# A nanobody against a Crp/Fnr family regulator

How do we cover a surface that is greasy in one place and charged right next door? That is the problem posed by this site on a Crp/Fnr family transcriptional regulator from Sphingobacteriaceae. Its helices display leucines, isoleucines and phenylalanines, while a neighboring loop runs from aromatic residues into glutamates and lysines.

Here is the target: MPLSNKYIVAIQHKILEIYPGEVLDYYLLENNTPVISQNSLLSFLGVYTGGSEKVFFPEEKKMISFQTDSGTIEVGIPAEMLPLICVGFADFGISNMHYKGISENAFRLLISLSLSGLSSLIDETKAEE

And here is the starting nanobody: EVQLVESGGGLVQPGGSLRLSCAASGRTFELYTMAWFRQAPGQEREFVAGISSSGDSTLYADSVRGRFTNSRDNSKNTLYLQMNSLRAEDTAVYYCAAKFFLLQGNVRGEEGYHYWGQGTLVTVSS

Computed backbone of the complex, before any changes:
Amino acid sequence: MPLSNKYIVAIQHKILEIYPGEVLDYYLLENNTPVISQNSLLSFLGVYTGGSEKVFFPEEKKMISFQTDSGTIEVGIPAEMLPLICVGFADFGISNMHYKGISENAFRLLISLSLSGLSSLIDETKAEE
Amino acid sequence: EVQLVESGGGLVQPGGSLRLSCAASGRTFELYTMAWFRQAPGQEREFVAGISSSGDSTLYADSVRGRFTNSRDNSKNTLYLQMNSLRAEDTAVYYCAAKFFLLQGNVRGEEGYHYWGQGTLVTVSS
């Protein structure tokens, strides 16, 4: 239940299957911003958030608090940022062995996104024939 | 890997000003929450100022609020700390620190930050 009427509302929810059994939760917000659930992204990457204080800058523009259709408040990341985030985690894991597995998952996600993008470009080319 | 290098430290009289810079390597600077910490001799390292990855939100220790301004230029991979109205108790080695914005942690706590510079000394003497 929202504490105020200030939360932007999701108007669409879809589960994106990146690899078998490995998913991201996608939402479309009422202002037409596509976002990926932060929690689903962290889970995909293998980032554990338990045991640490959950303190984020309240006005971080990359993190959008929104209300789901079930009334819960979740945090979303603009979907367009996923490739850059994958590059960032890959770079981070190269320099920090503790995070190597997260870097590998970021590469896997980036590969999937790239293949999907290439497929779309090929389809557009065929449609212009 | 991210490397951080602070500069701009020096000797200044009370009431004076200094501007610190922190140059960062890499192409993903805009994905990092940045902070300044300081450590005076014989003291624990303490939080001074933090800034969100976009630069739109800042936090300050109570002891520096109104005197220090934390800012960043993502196009130049640089973090800044403008220090005004300096006092003797501001004497310390100043460190910049970075954490990937998506990794949770207390932004005021040093244990949340993964990359650190080697520090720049600020001496405020009467």

Numbering runs sequentially along each chain, with no antibody scheme. Every structure and binding effect we discuss is a computed estimate, plausible perhaps, but never measured. Each candidate is compared with the working design, the best one so far.

## CDR1, CDR2 and the target's loop

We begin with G50N in the binder's CDR2, where glycine only grazes the target's F57. Computed binding goes down, and the working design stays as it is. The candidate has no reliable placement on the target, so we cannot read its contacts. Perhaps there is little room for a side chain here.

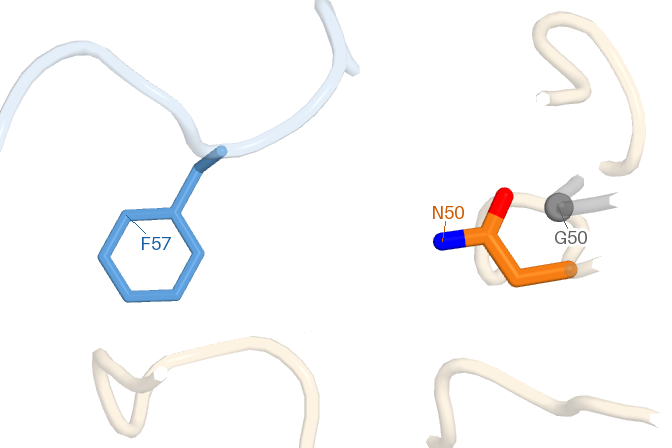
G50N beside the target's F57, with the old residue in gray, the new side chain in orange and the target in blue. In every panel, a dashed line is a polar contact in that particular model; the discussion ignores those that don't recur across predictions.

Next come L31H in CDR1 and S53Y in CDR2. The leucine rests against the target's K62 and L84, while the serine hydrogen-bonds to the target's E60 and K62. The predicted effect is strongly negative. The binding geometry becomes uncertain, and we cannot divide the blame: histidine makes a greasy contact more polar, and tyrosine may be too large for the serine's niche.

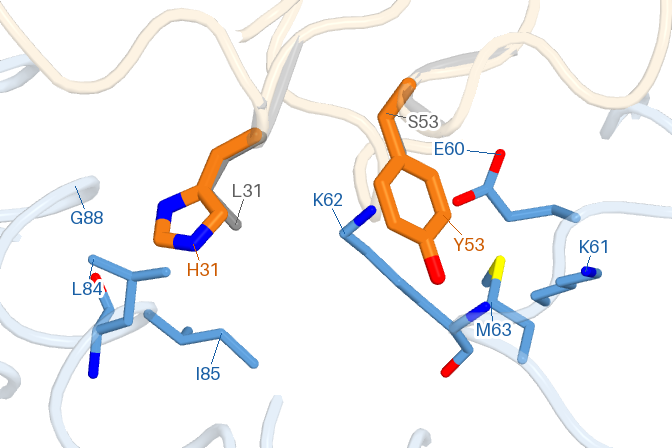
S53Y and L31H, laid onto the earlier design's pose, near the target's E60, K62 and L84.

## CDR3 and the helices

L102F changes a CDR3 leucine that nestles among the target's Q38, L42, I77 and F89. Predicted affinity decreases, and no dependable pose emerges. Both side chains are hydrophobic, so the likely issue is shape: a broad, rigid ring may not fit where a branched chain does.

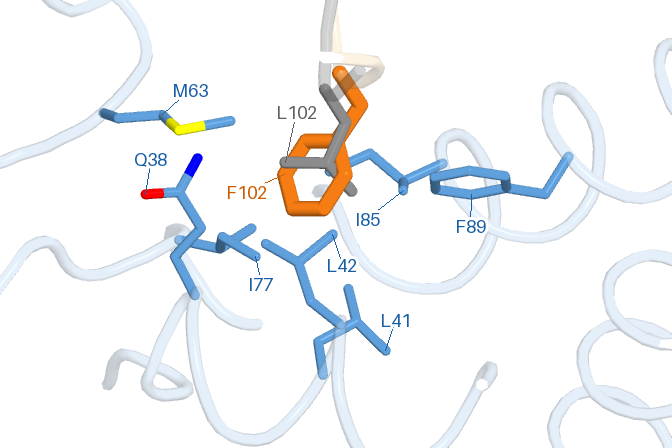
L102F among the target's Q38, L42, I77 and F89.

## The charged edge and its neighbors

Now consider D56R in CDR2. The aspartate lies against the target's K61 and forms a salt bridge with it. Computed binding falls sharply. The complex is too uncertain to inspect, but the chemistry suggests a reason: we have removed the lysine's partner and put another positive charge in its place.

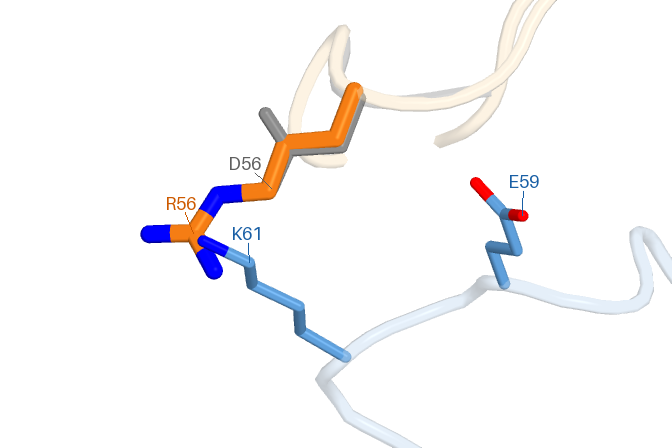
D56R, laid onto the earlier design's pose, beside the target's E59 and K61.

S53D alters, on its own, the binder serine that bonds to the target's E60 and K62. The predicted effect is negative, with no trustworthy pose. Aspartate might suit the lysine, but it cannot normally donate a side-chain hydrogen bond as serine does, and it probably repels the glutamate.

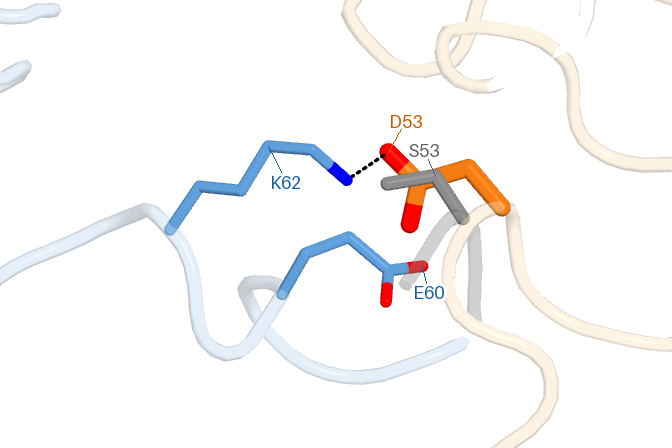
S53D between the target's E60 and K62.

The next candidate pairs L31I with N106S. The binder's L31 contacts the target's K62 and L84, whereas N106, in CDR3, only brushes the target's E53 and V55. Predicted affinity drops, and the placement is unclear. Isoleucine branches closer to the backbone than leucine and may pack less well, although the serine could also be responsible.

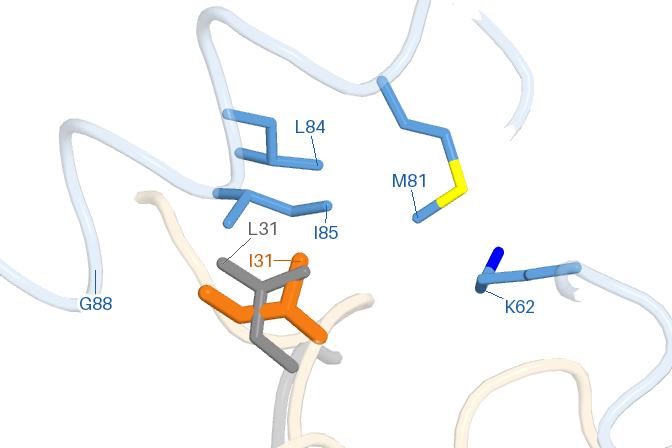
L31I near the target's K62, L84 and I85.

T28A and L31N both lie in CDR1, where the threonine sits on the target's G88 and the leucine on its K62 and L84. Computed binding goes down a long way. With no settled pose, we can only infer that shrinking one side chain and making the other polar weakens packing on the helix. Every replacement of L31 so far has had a companion mutation, so its own role remains unproven.

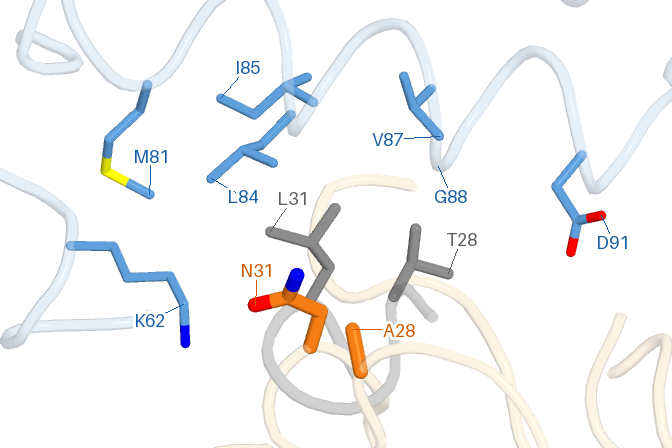
L31N and T28A facing the target's L84, I85 and G88.

## Along CDR3

G105R replaces a binder glycine that lightly touches the target's V55. Predicted affinity decreases. The candidate's position on the target is unresolved; a long side chain may crowd the site, or the loop may need glycine's backbone freedom.

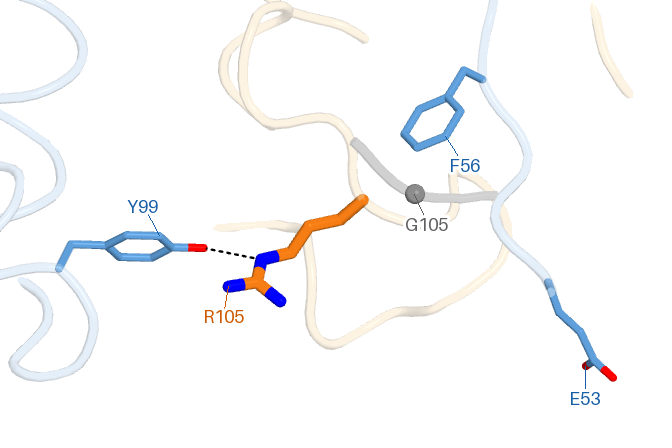
G105R near the target's E53, F56 and Y99.

One residue earlier, Q104P changes a glutamine that lies against the target's T49, K54 and F56. The predicted effect is positive, and this becomes the working design. Proline keeps the target's K54 and F56 and trades T49 for V47. Elsewhere, the binder's R27 gains a salt bridge to the target's D91, and its H114 a hydrogen bond to the target's Y99, while its S57 leaves the target's E59. A compact, nonpolar side chain may suit this spot better than a long amide.

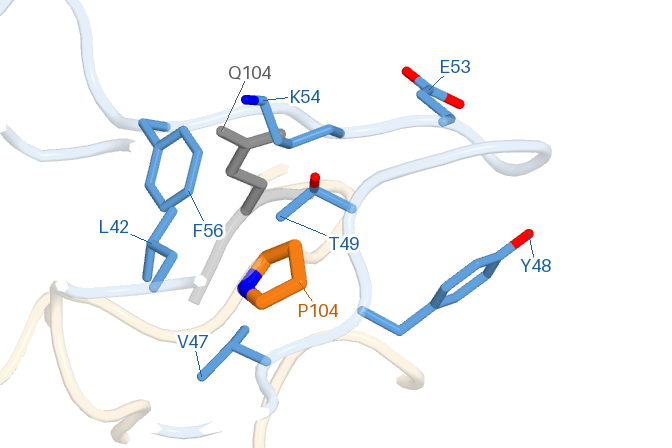
Q104P among the target's V47, T49, K54 and F56.

Then we have F100L, at a CDR3 phenylalanine that now covers the target's I85, G88 and F89. Computed binding goes up, and we carry the leucine forward. It packs against the target's F89 and F92, suggesting that a smaller hydrophobe settles more comfortably beside these rings. The surroundings shift too: the binder's E1 gains a backbone hydrogen bond to the target's D91, and the R27 salt bridge disappears, so that bridge seems dispensable.

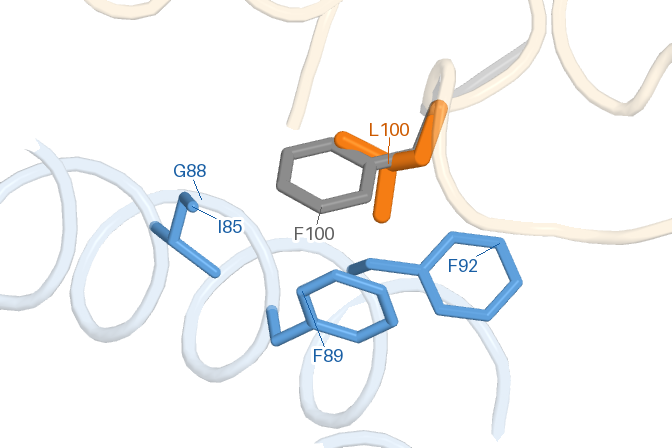
F100L against the target's I85, G88, F89 and F92.

## The two sides of the target's loop

T33I changes a CDR1 threonine resting on the target's F57. Predicted affinity is essentially unchanged, so we keep threonine. Isoleucine touches the same ring, while at the target's D91 the binder's R27 salt bridge returns and the E1 bond is lost. Either of these branched side chains seems adequate, with no evident reward for extra hydrophobic surface.

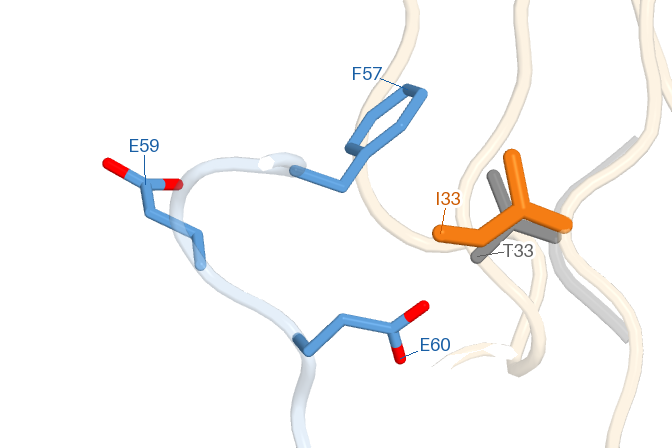
T33I beside the target's F57, E59 and E60.

F101Y and P104A come together in CDR3. The phenylalanine contacts the target's K62, M63 and I85, and the proline by now contacts its V47 and T49. Predicted affinity increases, and both mutations enter the working design. Tyrosine packs against the target's E60, K62, M63 and M81 and hydrogen-bonds to the backbone of K62. Alanine lies against the target's T49, K54 and F56. The new hydrogen bond is an attractive explanation, but this candidate alone cannot separate the two mutations.

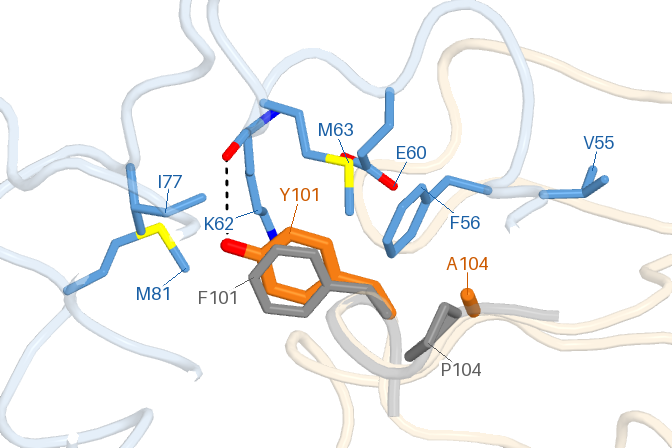
F101Y and P104A near the target's F56, E60, K62, M63 and M81.

## CDR2 up close

I51G removes a binder side chain that makes only glancing contact with the target's F57. The predicted effect is large and negative, and no credible pose remains. So faint a contact does not explain the loss. This isoleucine usually points into a nanobody's core, so it may support CDR2 from behind.

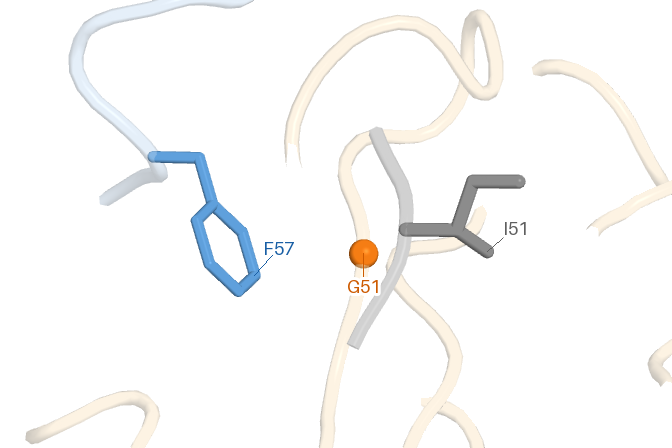
I51G near the target's F57.

D56G strips away the binder aspartate paired with the target's K61. Down goes computed binding, by a wide margin. Glycine makes no lasting contact with the target. The binder's E30 also loses its backbone bond to the target's K62, and the binder's S57 loses its hold on the target's P58 and E59, although R27 regains its salt bridge. Since glycine and arginine both fare badly, the aspartate itself probably helps anchor this edge.

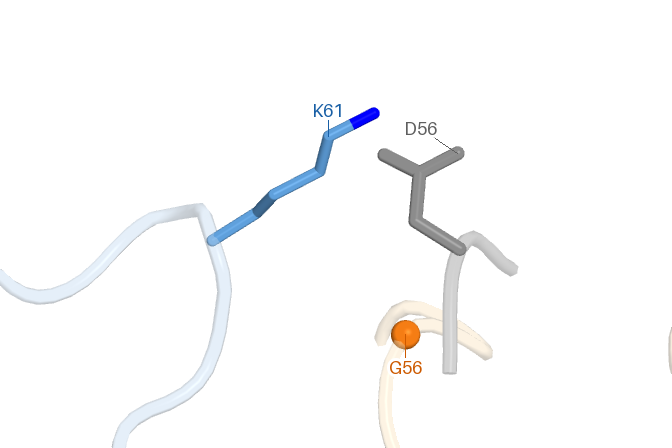
D56G beside the target's K61.

With S53G, we remove the binder hydroxyl that bonds to the target's E60 and K62. Predicted affinity decreases steeply. The backbone bond to E60 survives, but the side-chain bonds vanish, along with the binder's D56 salt bridge and E30 backbone bond. Taken with aspartate and, less cleanly, tyrosine, this suggests that a small, neutral hydroxyl organizes the polar contacts around it.

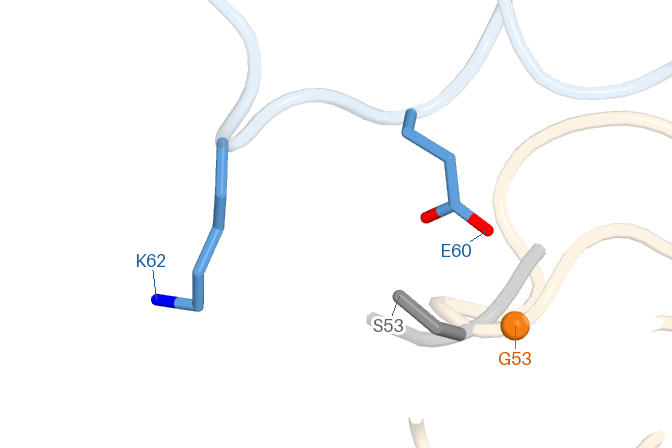
S53G beside the target's E60 and K62.

## Between loop and helix

Y101F takes the hydroxyl off the binder tyrosine, which packs against the target's E60, K62, M63 and M81 and bonds to the K62 backbone. The predicted effect is negative, so tyrosine stays. Phenylalanine still touches the target's E60, K62 and M63, and reaches I77 and I85 instead of M81, but the hydrogen bond is gone. Because the binder's A104 is held constant, we can now credit tyrosine with a benefit of its own, probably through that bond.

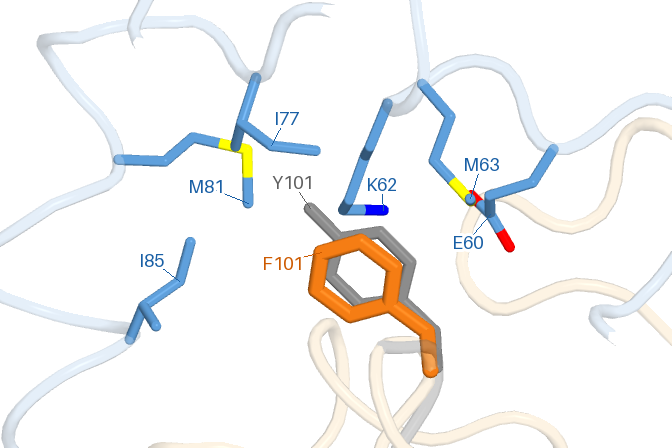
Y101F among the target's E60, K62, M63, I77, M81 and I85.

Y101M replaces that same tyrosine, whose ring spans the target's loop and M81, with a flexible chain. Computed binding goes down dramatically. Methionine merely skims the target's M63, M81 and F89, and the binder's E30 and D56 lose their bonds to the target's K62 and K61. Comparing the three side chains, we infer that the ring fills the space and the hydroxyl secures it.

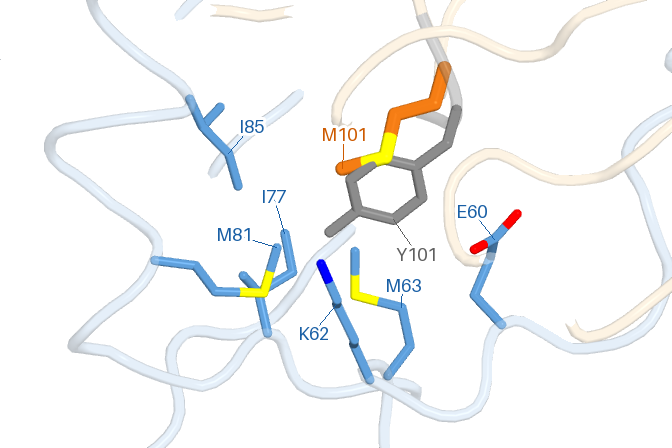
Y101M near the target's K62, M63 and M81.

## Beside the target's aromatic rings

S57D in CDR2 is paired with H114F in CDR3. The serine touches the target's F57 and E59 and hydrogen-bonds to the backbone of its P58; the histidine leans on the target's F92. The predicted effect is strongly negative, and the complex cannot be placed with confidence. Aspartate would lose the hydroxyl and bring a negative charge close to the target's E59, but we cannot rule out harm from the phenylalanine.

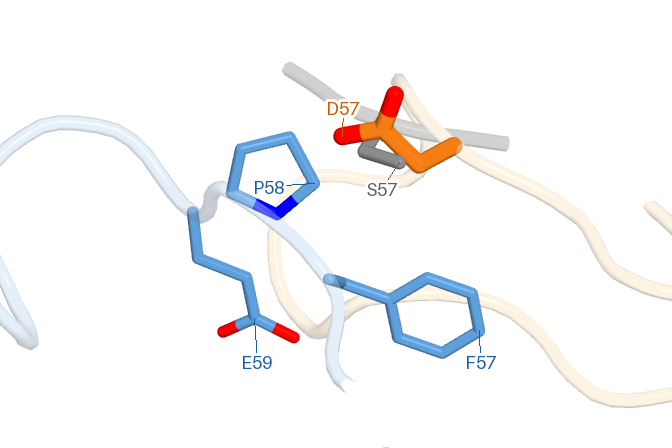
S57D beside the target's F57, P58 and E59.

## What this target wants

The best design overall is the one produced by F101Y and P104A. It differs from the start by F100L, F101Y and Q104A, has a confidently modelled interface, and is predicted to bind much more strongly.

Its sequence is: EVQLVESGGGLVQPGGSLRLSCAASGRTFELYTMAWFRQAPGQEREFVAGISSSGDSTLYADSVRGRFTNSRDNSKNTLYLQMNSLRAEDTAVYYCAAKLYLLAGNVRGEEGYHYWGQGTLVTVSS

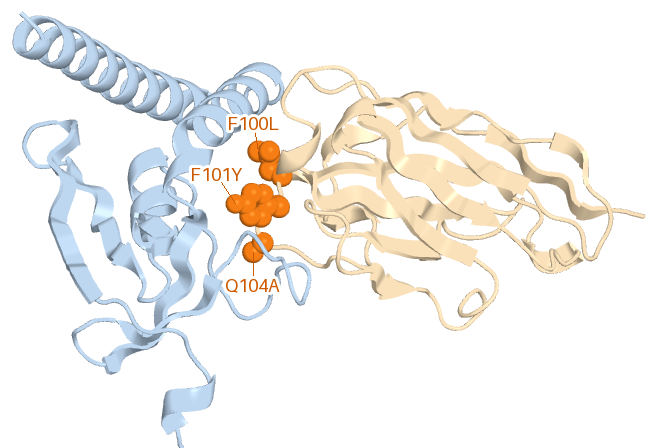
The whole final complex, with the target in pale blue, the binder in pale orange and the side chains that differ from the start as orange spheres.

In CDR3, the predictions favor hydrophobes of the appropriate shape. They prefer leucine to phenylalanine at binder positions 100 and 102, both against the target's F89, with the untested L103 alongside. Position 101 does best with tyrosine, which combines ring packing with a bond to the target's K62 backbone. Position 104 appears to suit a compact, nonpolar residue, though alanine and proline are never compared in isolation. The binder's G105, which in the final design bonds backbone to backbone with the target's V55, is preferred over arginine.

In CDR2, the predictions favor precise polar partners: S53 for the target's E60 and K62, and D56 for its K61. They also favor keeping the binder's G50 and I51, despite their faint contacts. The case for keeping its T28, L31, S57 and H114 rests only on paired mutations, while position 33 accepts threonine or isoleucine.

What they disfavor is added bulk in snug positions, like charges facing each other across the target's loop, and glycine in place of side chains that anchor or support CDR2.